Designing a minibinder for a YbaB/EbfC family protein

The target is a YbaB/EbfC family nucleoid-associated protein from Nonomuraea.

Target sequence: MSLPSPDQDRLYFDQIMRQTEDAISHLRTAKQLIGQVAGTGVAADGFIKVTAGAGGTLSGIDLNPRLLRLPSAVIARELTKAVQAAQDDAARRSQEIVDEVAPYVEALPEPLDETFVRRRVDAVMRDLLAGDR

Starting binder sequence: RRRLSFDELRDRLVQFPLLLSFLEQFERKAGRRPRELDPPSFEAAVDEAADEVKREARAQGIPNADEVVDRIARLVRRFARREARRFDRELRR

Structure prediction before any mutation:
């Protein structure tokens, strides 16, 4: 591969920026979908149902009245289990959305690639230092 | 390989426009030398570029830009110092 010229650097950056803008658009859509995620958790043979969002915030807890027949320690343990299951389900669903857009980001080169950054800085420094003569 | 979070993907993406803007500002500021009071003008150019890019990023609502710009500034400063030292060694030969 030949050494890049200033025009080739500009074309490369234009391509990278276009791909970056496309990936940002996908990420914006993913953010909207994540905001709509509802994870569910169930415990106590279905007597406890919990709904959670992507950030772990609970949006609902549904308790069957028959649950109240159980000792309070059992209710607390089963409720904790349902909450954790709901939060885990929400996290899993959220990660699935992220995983679908991740390839668009991973197709881009490493942003702070030291070879590219060094080459660009060296060019600026050589102009700066040569200009002093 | 490793599953990236949404925030990690976003933070990776914003680095491209911030890097491009930083390099353009650095080149512009470095080409403008102050009066002969003191050189290390490239060090000032790095600081001024960082301030300008942060200001622009805040105006555009880019989250967490200050930390990314500081990382870019550290890299650029390191490479600039290295090139300046190499140039000095070659002039003294």
């Amino acid at each position: 591969m030949s050494l890049p010229s200033p025009d080739q650097d500009r074309l490369y950056f234009d391509q990278i920026m276009r791909q970056t803008e496309d990936a940002i658009s996908h990420l914006r859509t993913a953010k909207q979908l994540i905001g709509q995620v509802a994870g569910t958790g169930v415990a106590a043979d279905g007597f406890i149902k919990v709904t959670a969002g992507a950030g772990g915030t609970l949006s609902g807890i549904d308790l069957n009245p028959r649950l109240l027949r159980l000792p309070s320690a059992v209710i607390a343990r089963e409720l904790t289990k349902a909450v954790q299951a709901a939060q885990d389900d929400a996290a899993r669903r959220s990660q699935e959305i992220v995983d679908e857009v991740a390839p668009y980001v991973e197709a881009l080169p490493e942003p702070l690639d030291e070879t590219f950054v060094r080459r660009r800085v060296d060019a600026v420094m050589r102009d700066l230092l040569a200009g002093d003569r | 390989r490793r599953r990236l979070s949404f925030d990690e993907l976003r933070d990776r993406l914003v680095q491209f426009p911030l890097l491009l803007s930083f390099l353009e500002q650095f080149e512009r500021k470095a080409g403008r030398r102050p009066r002969e009071l003191d050189p290390p003008s490239f060090e000032a150019a790095v600081d001024e570029a960082a301030d300008e890019v942060k200001r622009e990023a805040r105006a555009q609502g880019i989250p967490n830009a200050d930390e990314v710009v500081d990382r870019i500034a550290r890299l650029v400063r390191r490479f600039a110092r290295r090139e300046a030292r190499r140039f000095d060694r070659e002039l003294r030969r």

Every structure and outcome here is a computed prediction, not an experimental measurement.

Is binding preserved when the starting binder, our baseline, takes R3→A, L13→K and E83→I? No, predicted binding falls sharply, and the candidate cannot be placed reliably on the target. Binder R3 and E83 originally form salt bridges with target D99 and R126, while L13 sits among target A23, I24, L27 and V105. A charge in that hydrophobic patch is probably costly, though the missing bridges may matter too.

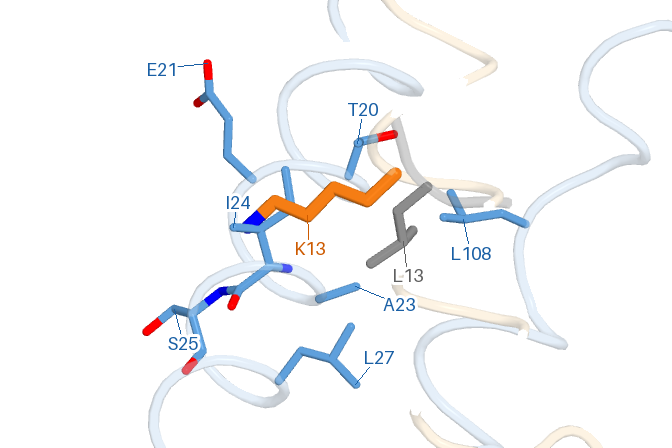
L13→K, overlaid on the baseline pose near target A23, I24 and L27, with the old side chain gray, the new one orange and target residues blue. Only one of the repeated predictions is pictured each time, with dashes for its possible hydrogen bonds; the text goes by what most predictions agree on, which may be fewer bonds.

Do L13→F, S41→T and R71→A weaken or strengthen the association? They are predicted to weaken it greatly. In binder helix 1, F13 keeps target I24 and L27 but loses A23 and V105. In helix 3, A71 only grazes target L112, which the arginine lies against. Binder position 41 makes no lasting contact either way, so the other two substitutions are likelier causes.

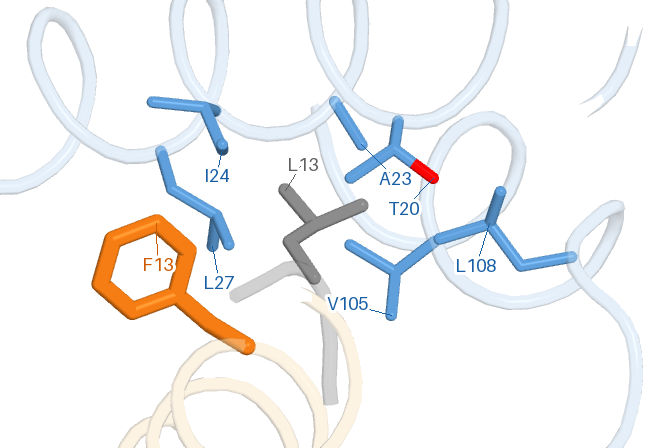
L13→F beside target A23, I24, L27 and V105.

How do L19→A, I72→V and A84→S affect recognition of the target? Predicted recognition suffers. Binder L19, in helix 1, covers target L112 and V117, whereas alanine hardly reaches L112. Binder V72 still meets target L112, and position 84 stays marginal, suggesting that the main cost is lost hydrophobic bulk at position 19.

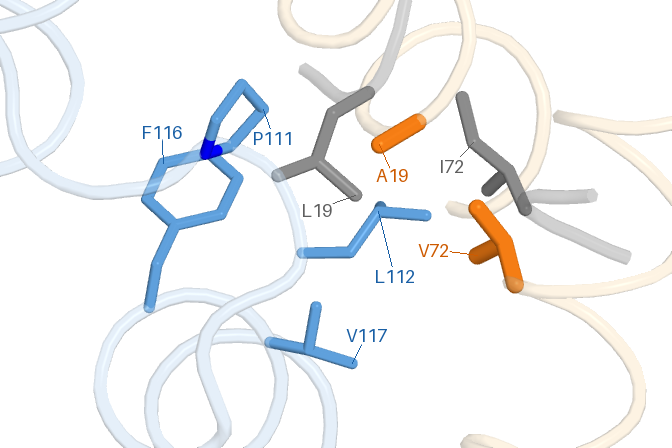
L19→A and I72→V near target L112 and V117.

Is binding preserved with F6→Y and L20→F? It is preserved and improved in the prediction, and this candidate becomes the baseline. Binder Y6 keeps target L27 and K31 and adds I34. Farther along helix 1, F20 keeps target M17 and trades F13 for I16 and F116. Both larger side chains may bury more nonpolar surface, but their contributions cannot be separated.

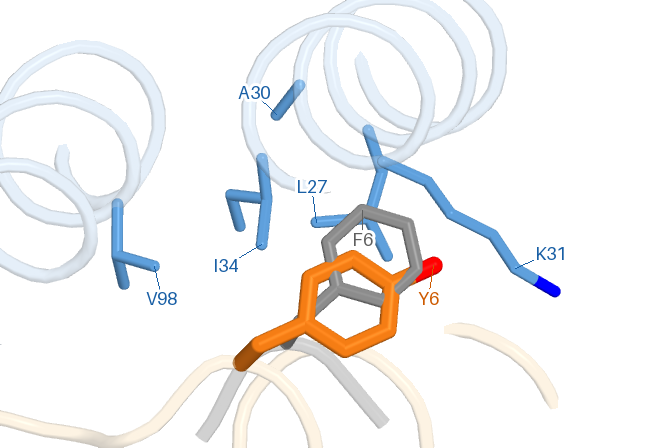
F6→Y beside target L27, K31 and I34.

Do Y6→L, R71→S and F87→W weaken or strengthen the association? They weaken it in the model. Binder L6 gives up target L27 and I34 for V98, S71 largely lets go of target L112, and W87 retains target L129. Binder L4 also loses its backbone hydrogen bond to target Q95, so the ring at position 6 may help seat this end of the binder.

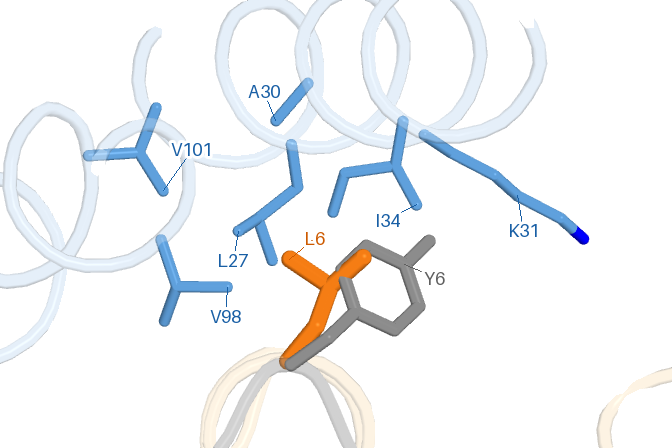
Y6→L among target L27, K31, I34 and V98.

What happens to recognition with L19→Q and V76→L? It is predicted to suffer badly. Binder Q19 hydrogen-bonds to the backbone of target L112 but abandons F116 and V117, while binder position 76 shifts from target V121 to V117. The salt bridge from binder E83 to target R126 also goes. A hydrogen bond seems poor compensation for the disturbed packing.

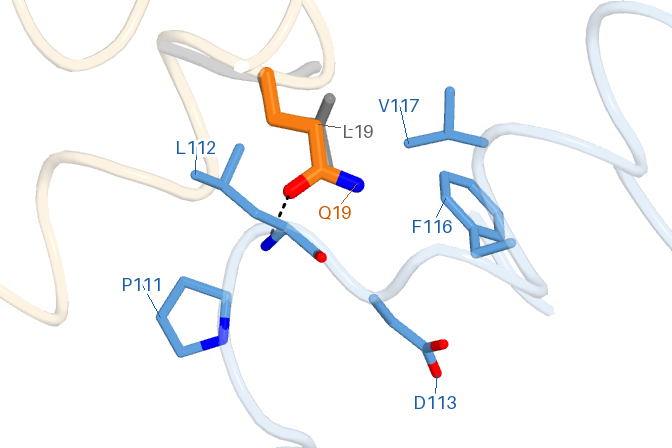
L19→Q near target L112, F116 and V117.

Does binding survive F26→V and R71→F? Yes, predicted binding is essentially preserved, and the baseline stays. The smaller binder V26 loses target V124, while F71 rests on target L112 as the arginine does. Gains elsewhere, including binder F16 against target F116, may offset the loss.

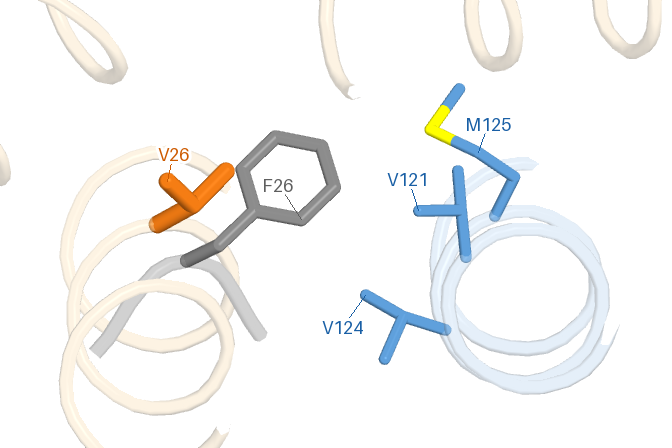
F26→V near target V121, V124 and M125.

Do R12→A and F42→Q weaken or strengthen the association? They do neither in the prediction, and are not kept. Binder position 12 loses its packing against target V105 and its hydrogen bond to the L108 backbone, and only brushes P111. In helix 2, Q42 scarcely reaches target M125, which the phenylalanine covers. These contacts appear replaceable, perhaps because binder P17 and F20 now meet target T20.

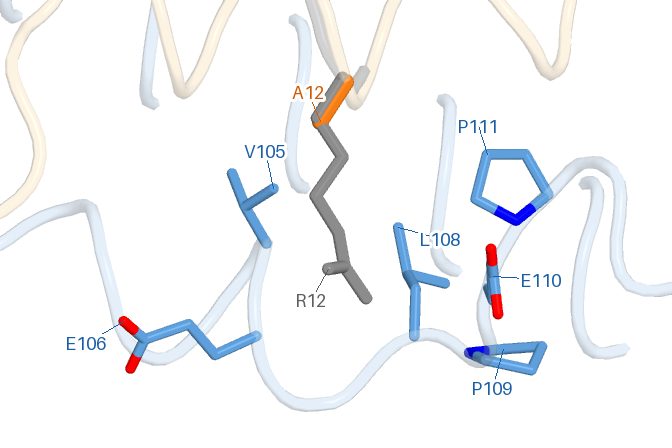
R12→A beside target V105, L108 and P111.

How well is the target recognised after R10→H, L13→E and S41→I? Far less well, the model predicts. Binder E13 leaves target T20, A23, I24 and V105 to form salt bridges with R28 and K31. Binder H10 trades target L27 for a hydrogen bond to K31, and position 41 remains uninvolved. As with lysine, a charge at position 13 seems ill suited to the hydrophobic patch, even when it finds partners nearby.

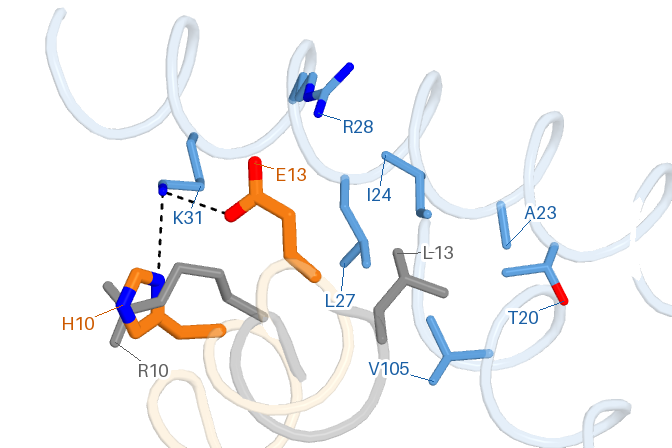
L13→E and R10→H near target I24, L27, R28 and K31.

Is binding preserved with R3→K, L13→F and F16→T? No, predicted binding is greatly reduced. Binder K3 keeps the bridge to target D99, and this time F13 retains the leucine's contacts and adds target L108. Binder T16, however, loses target I16, T20 and L108 and only skims P109 and P111. That loss is a plausible cause, although both candidates carrying F13 fare badly.

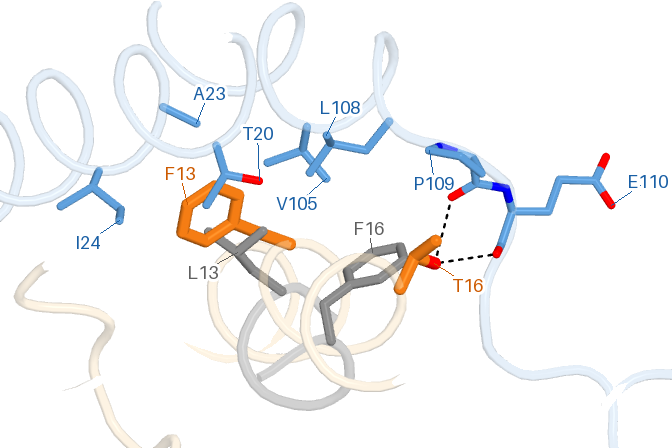
L13→F and F16→T near target T20, I24, L108 and P109.

Do F16→M and F87→Y weaken or strengthen the association? They strengthen the predicted association, and both enter the baseline. Binder M16 keeps target I16, T20 and P111 and exchanges L108 and P109 for F116, while Y87 stays on target L129. Flexible, nonpolar methionine may fit this surface better than a rigid ring, but the tyrosine could also be responsible.

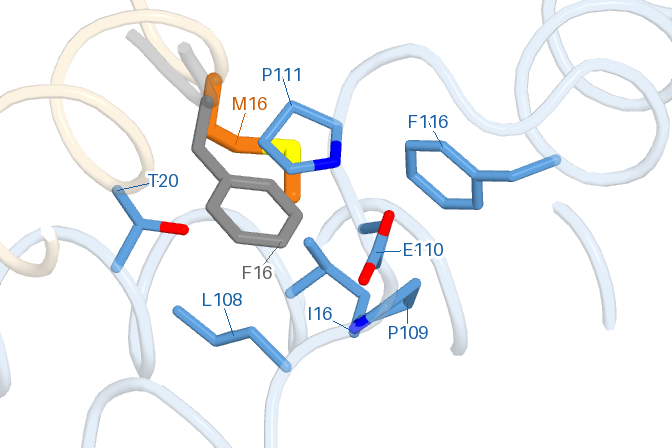
F16→M among target I16, T20, P111 and F116.

What do M16→Q, R71→I and F79→Y do to recognition? Computed recognition suffers. Binder Q16 loses target I16 and hydrogen-bonds to R120. Binder Y79 swaps packing against target E114 for a hydrogen bond, and I71 keeps target L112. Glutamine is close to methionine in size, which hints that nonpolar character matters at position 16.

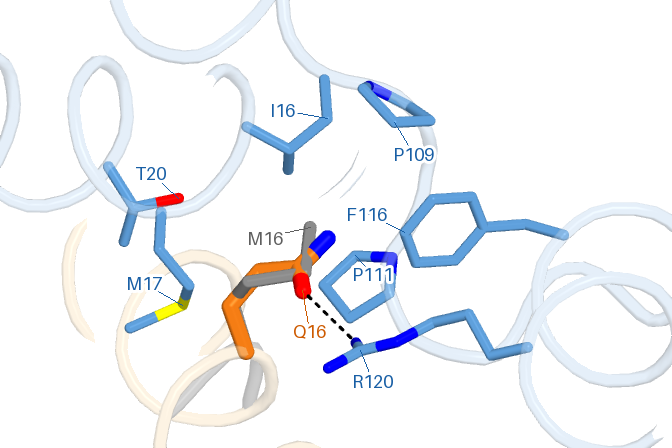
M16→Q near target I16, T20, F116 and R120.

Does binding hold up with L4→R and G31→R? Yes, it is essentially unchanged in the model, so the baseline stands. In the binder's opening loop, R4 keeps the backbone hydrogen bond to target Q95 and forms a salt bridge with E106. Binder R31 pairs with target D127 and leans on L128. Such bridges may gain little because water competes for the charges.

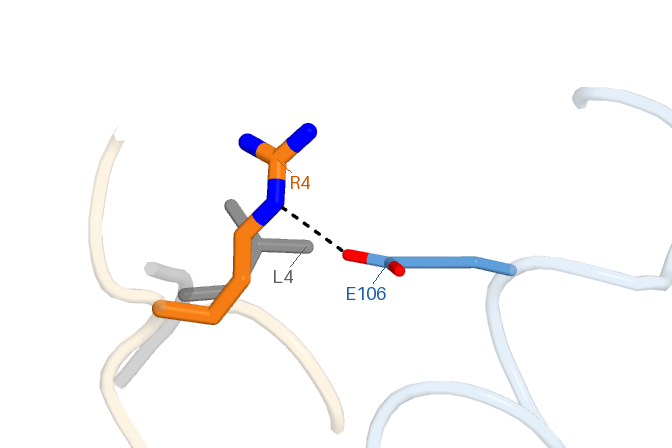
L4→R beside target E106.

Do L9→K and L75→I weaken or strengthen the association? They are expected to weaken it severely. In helix 1, binder K9 keeps target L27, A102 and V105 and adds V98 and V101, but none of these nonpolar side chains can balance its charge. That probably outweighs the wider contact, though binder I75 also loses target E114.

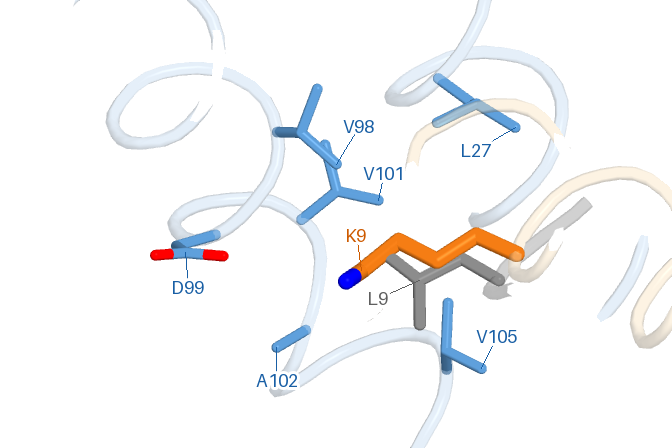
L9→K among target L27, V98, V101, A102 and V105.

How does recognition respond to L4→R, E27→R and L91→A? Predicted recognition improves, and all three join the baseline. Binder R4 again pairs with target E106, which brought no net gain alongside G31→R. Binder R27 keeps target V124 and removes a likely repulsion from D127, yet approaches the positive target R10. Binder position 91 has no steady contact before or after. The contacts do not clearly explain the improvement.

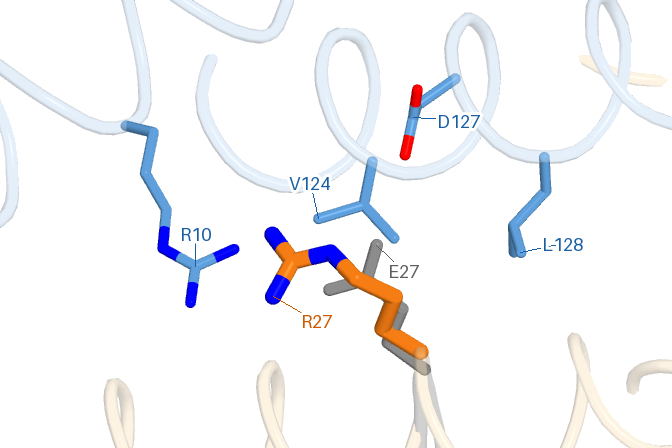
E27→R near target R10, V124, D127 and L128.

Is binding preserved with S5→I and R10→M? No, it is reduced in the prediction. Binder M10 adds target I24 to its contact with L27, and I5 remains at the fringe of target V98. However, binder R3 and R4 both lose target Q95, and R4 loses its bridge to target E106, suggesting that the opening loop is unsettled.

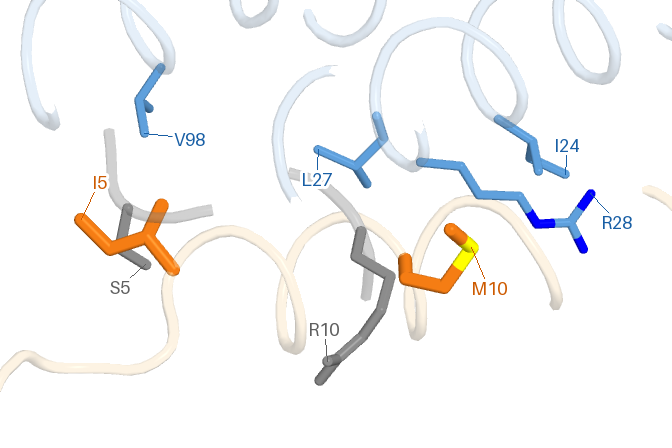
R10→M and S5→I near target I24, L27 and V98.

Do R35→H and A80→T weaken or strengthen the association? Neither, by prediction, and the baseline is unchanged. Binder loop position 35 loses only a glancing contact with target D132, and T80 in helix 3 sits against target M125 just as alanine does.

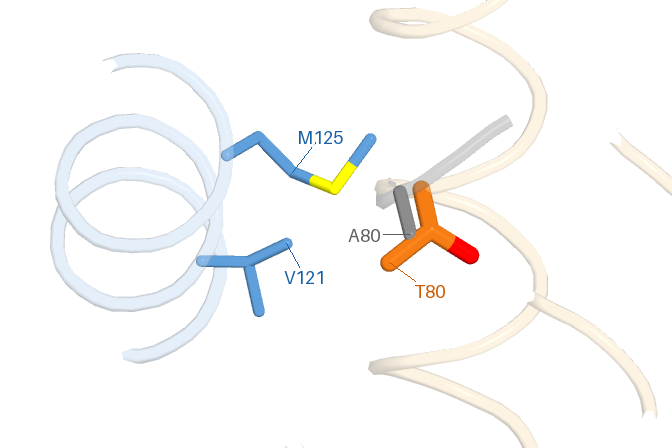
A80→T beside target V121 and M125.

What is the effect of P17→I and L19→Y on recognition? Modelled recognition suffers. Binder I17 gains target I24, while Y19 hydrogen-bonds to the backbone of target F116 and reaches R120. But binder positions 16 and 19 both lose target F13, and binder L13 loses target T20. The bulkier ring, or the removal of proline, may shift how helix 1 sits.

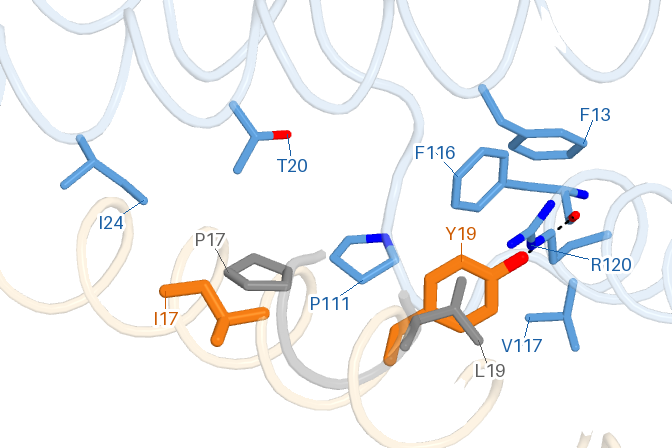
L19→Y and P17→I near target F13, I24, F116 and R120.

The best design carries L4→R, F6→Y, F16→M, L20→F, E27→R, F87→Y and L91→A. It is predicted to bind far better than the starting binder, with a confidently modelled interface.

Final binder sequence: RRRRSYDELRDRLVQMPLLFSFLEQFRRKAGRRPRELDPPSFEAAVDEAADEVKREARAQGIPNADEVVDRIARLVRRFARREARRYDREARR

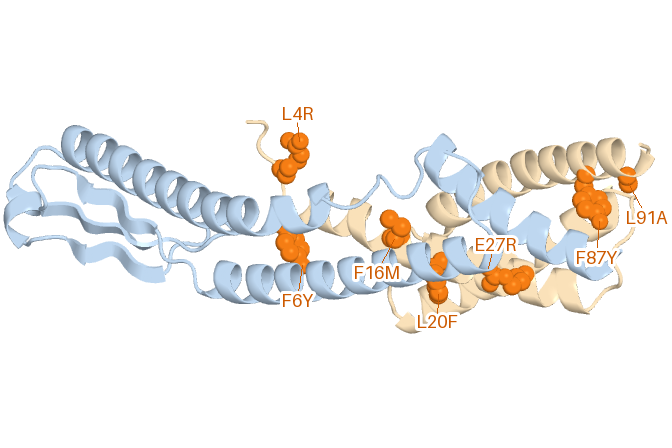
The final complex, with the target pale blue, the binder pale orange and side chains that differ from the start as orange spheres.

Against this target, the predictions favor a hydrophobic face on binder helix 1. That means leucine at position 9 against target L27, A102 and V105, at 13 against target T20, A23, I24 and V105, and at 19 against target F13, F116 and V117. They also favor methionine at binder position 16 and aromatic rings at 6 and 20, although every preference is inferred from substitutions made in combination.

Binder helix 3 extends this surface, with L75, V76 and F79 around target V117 and V121, and Y87 on target L129. At the edges, the favored design has arginine at binder positions 4 and 27 and keeps its opening loop against target Q95 and E106. Binder positions 12, 26, 35, 42 and 80 appear more forgiving. The predictions disfavor charges at binder positions 9 and 13, a ring at 13, polar side chains at 16, and smaller, polar or bulkier replacements at 19, even when the exchange offers a new hydrogen bond or salt bridge.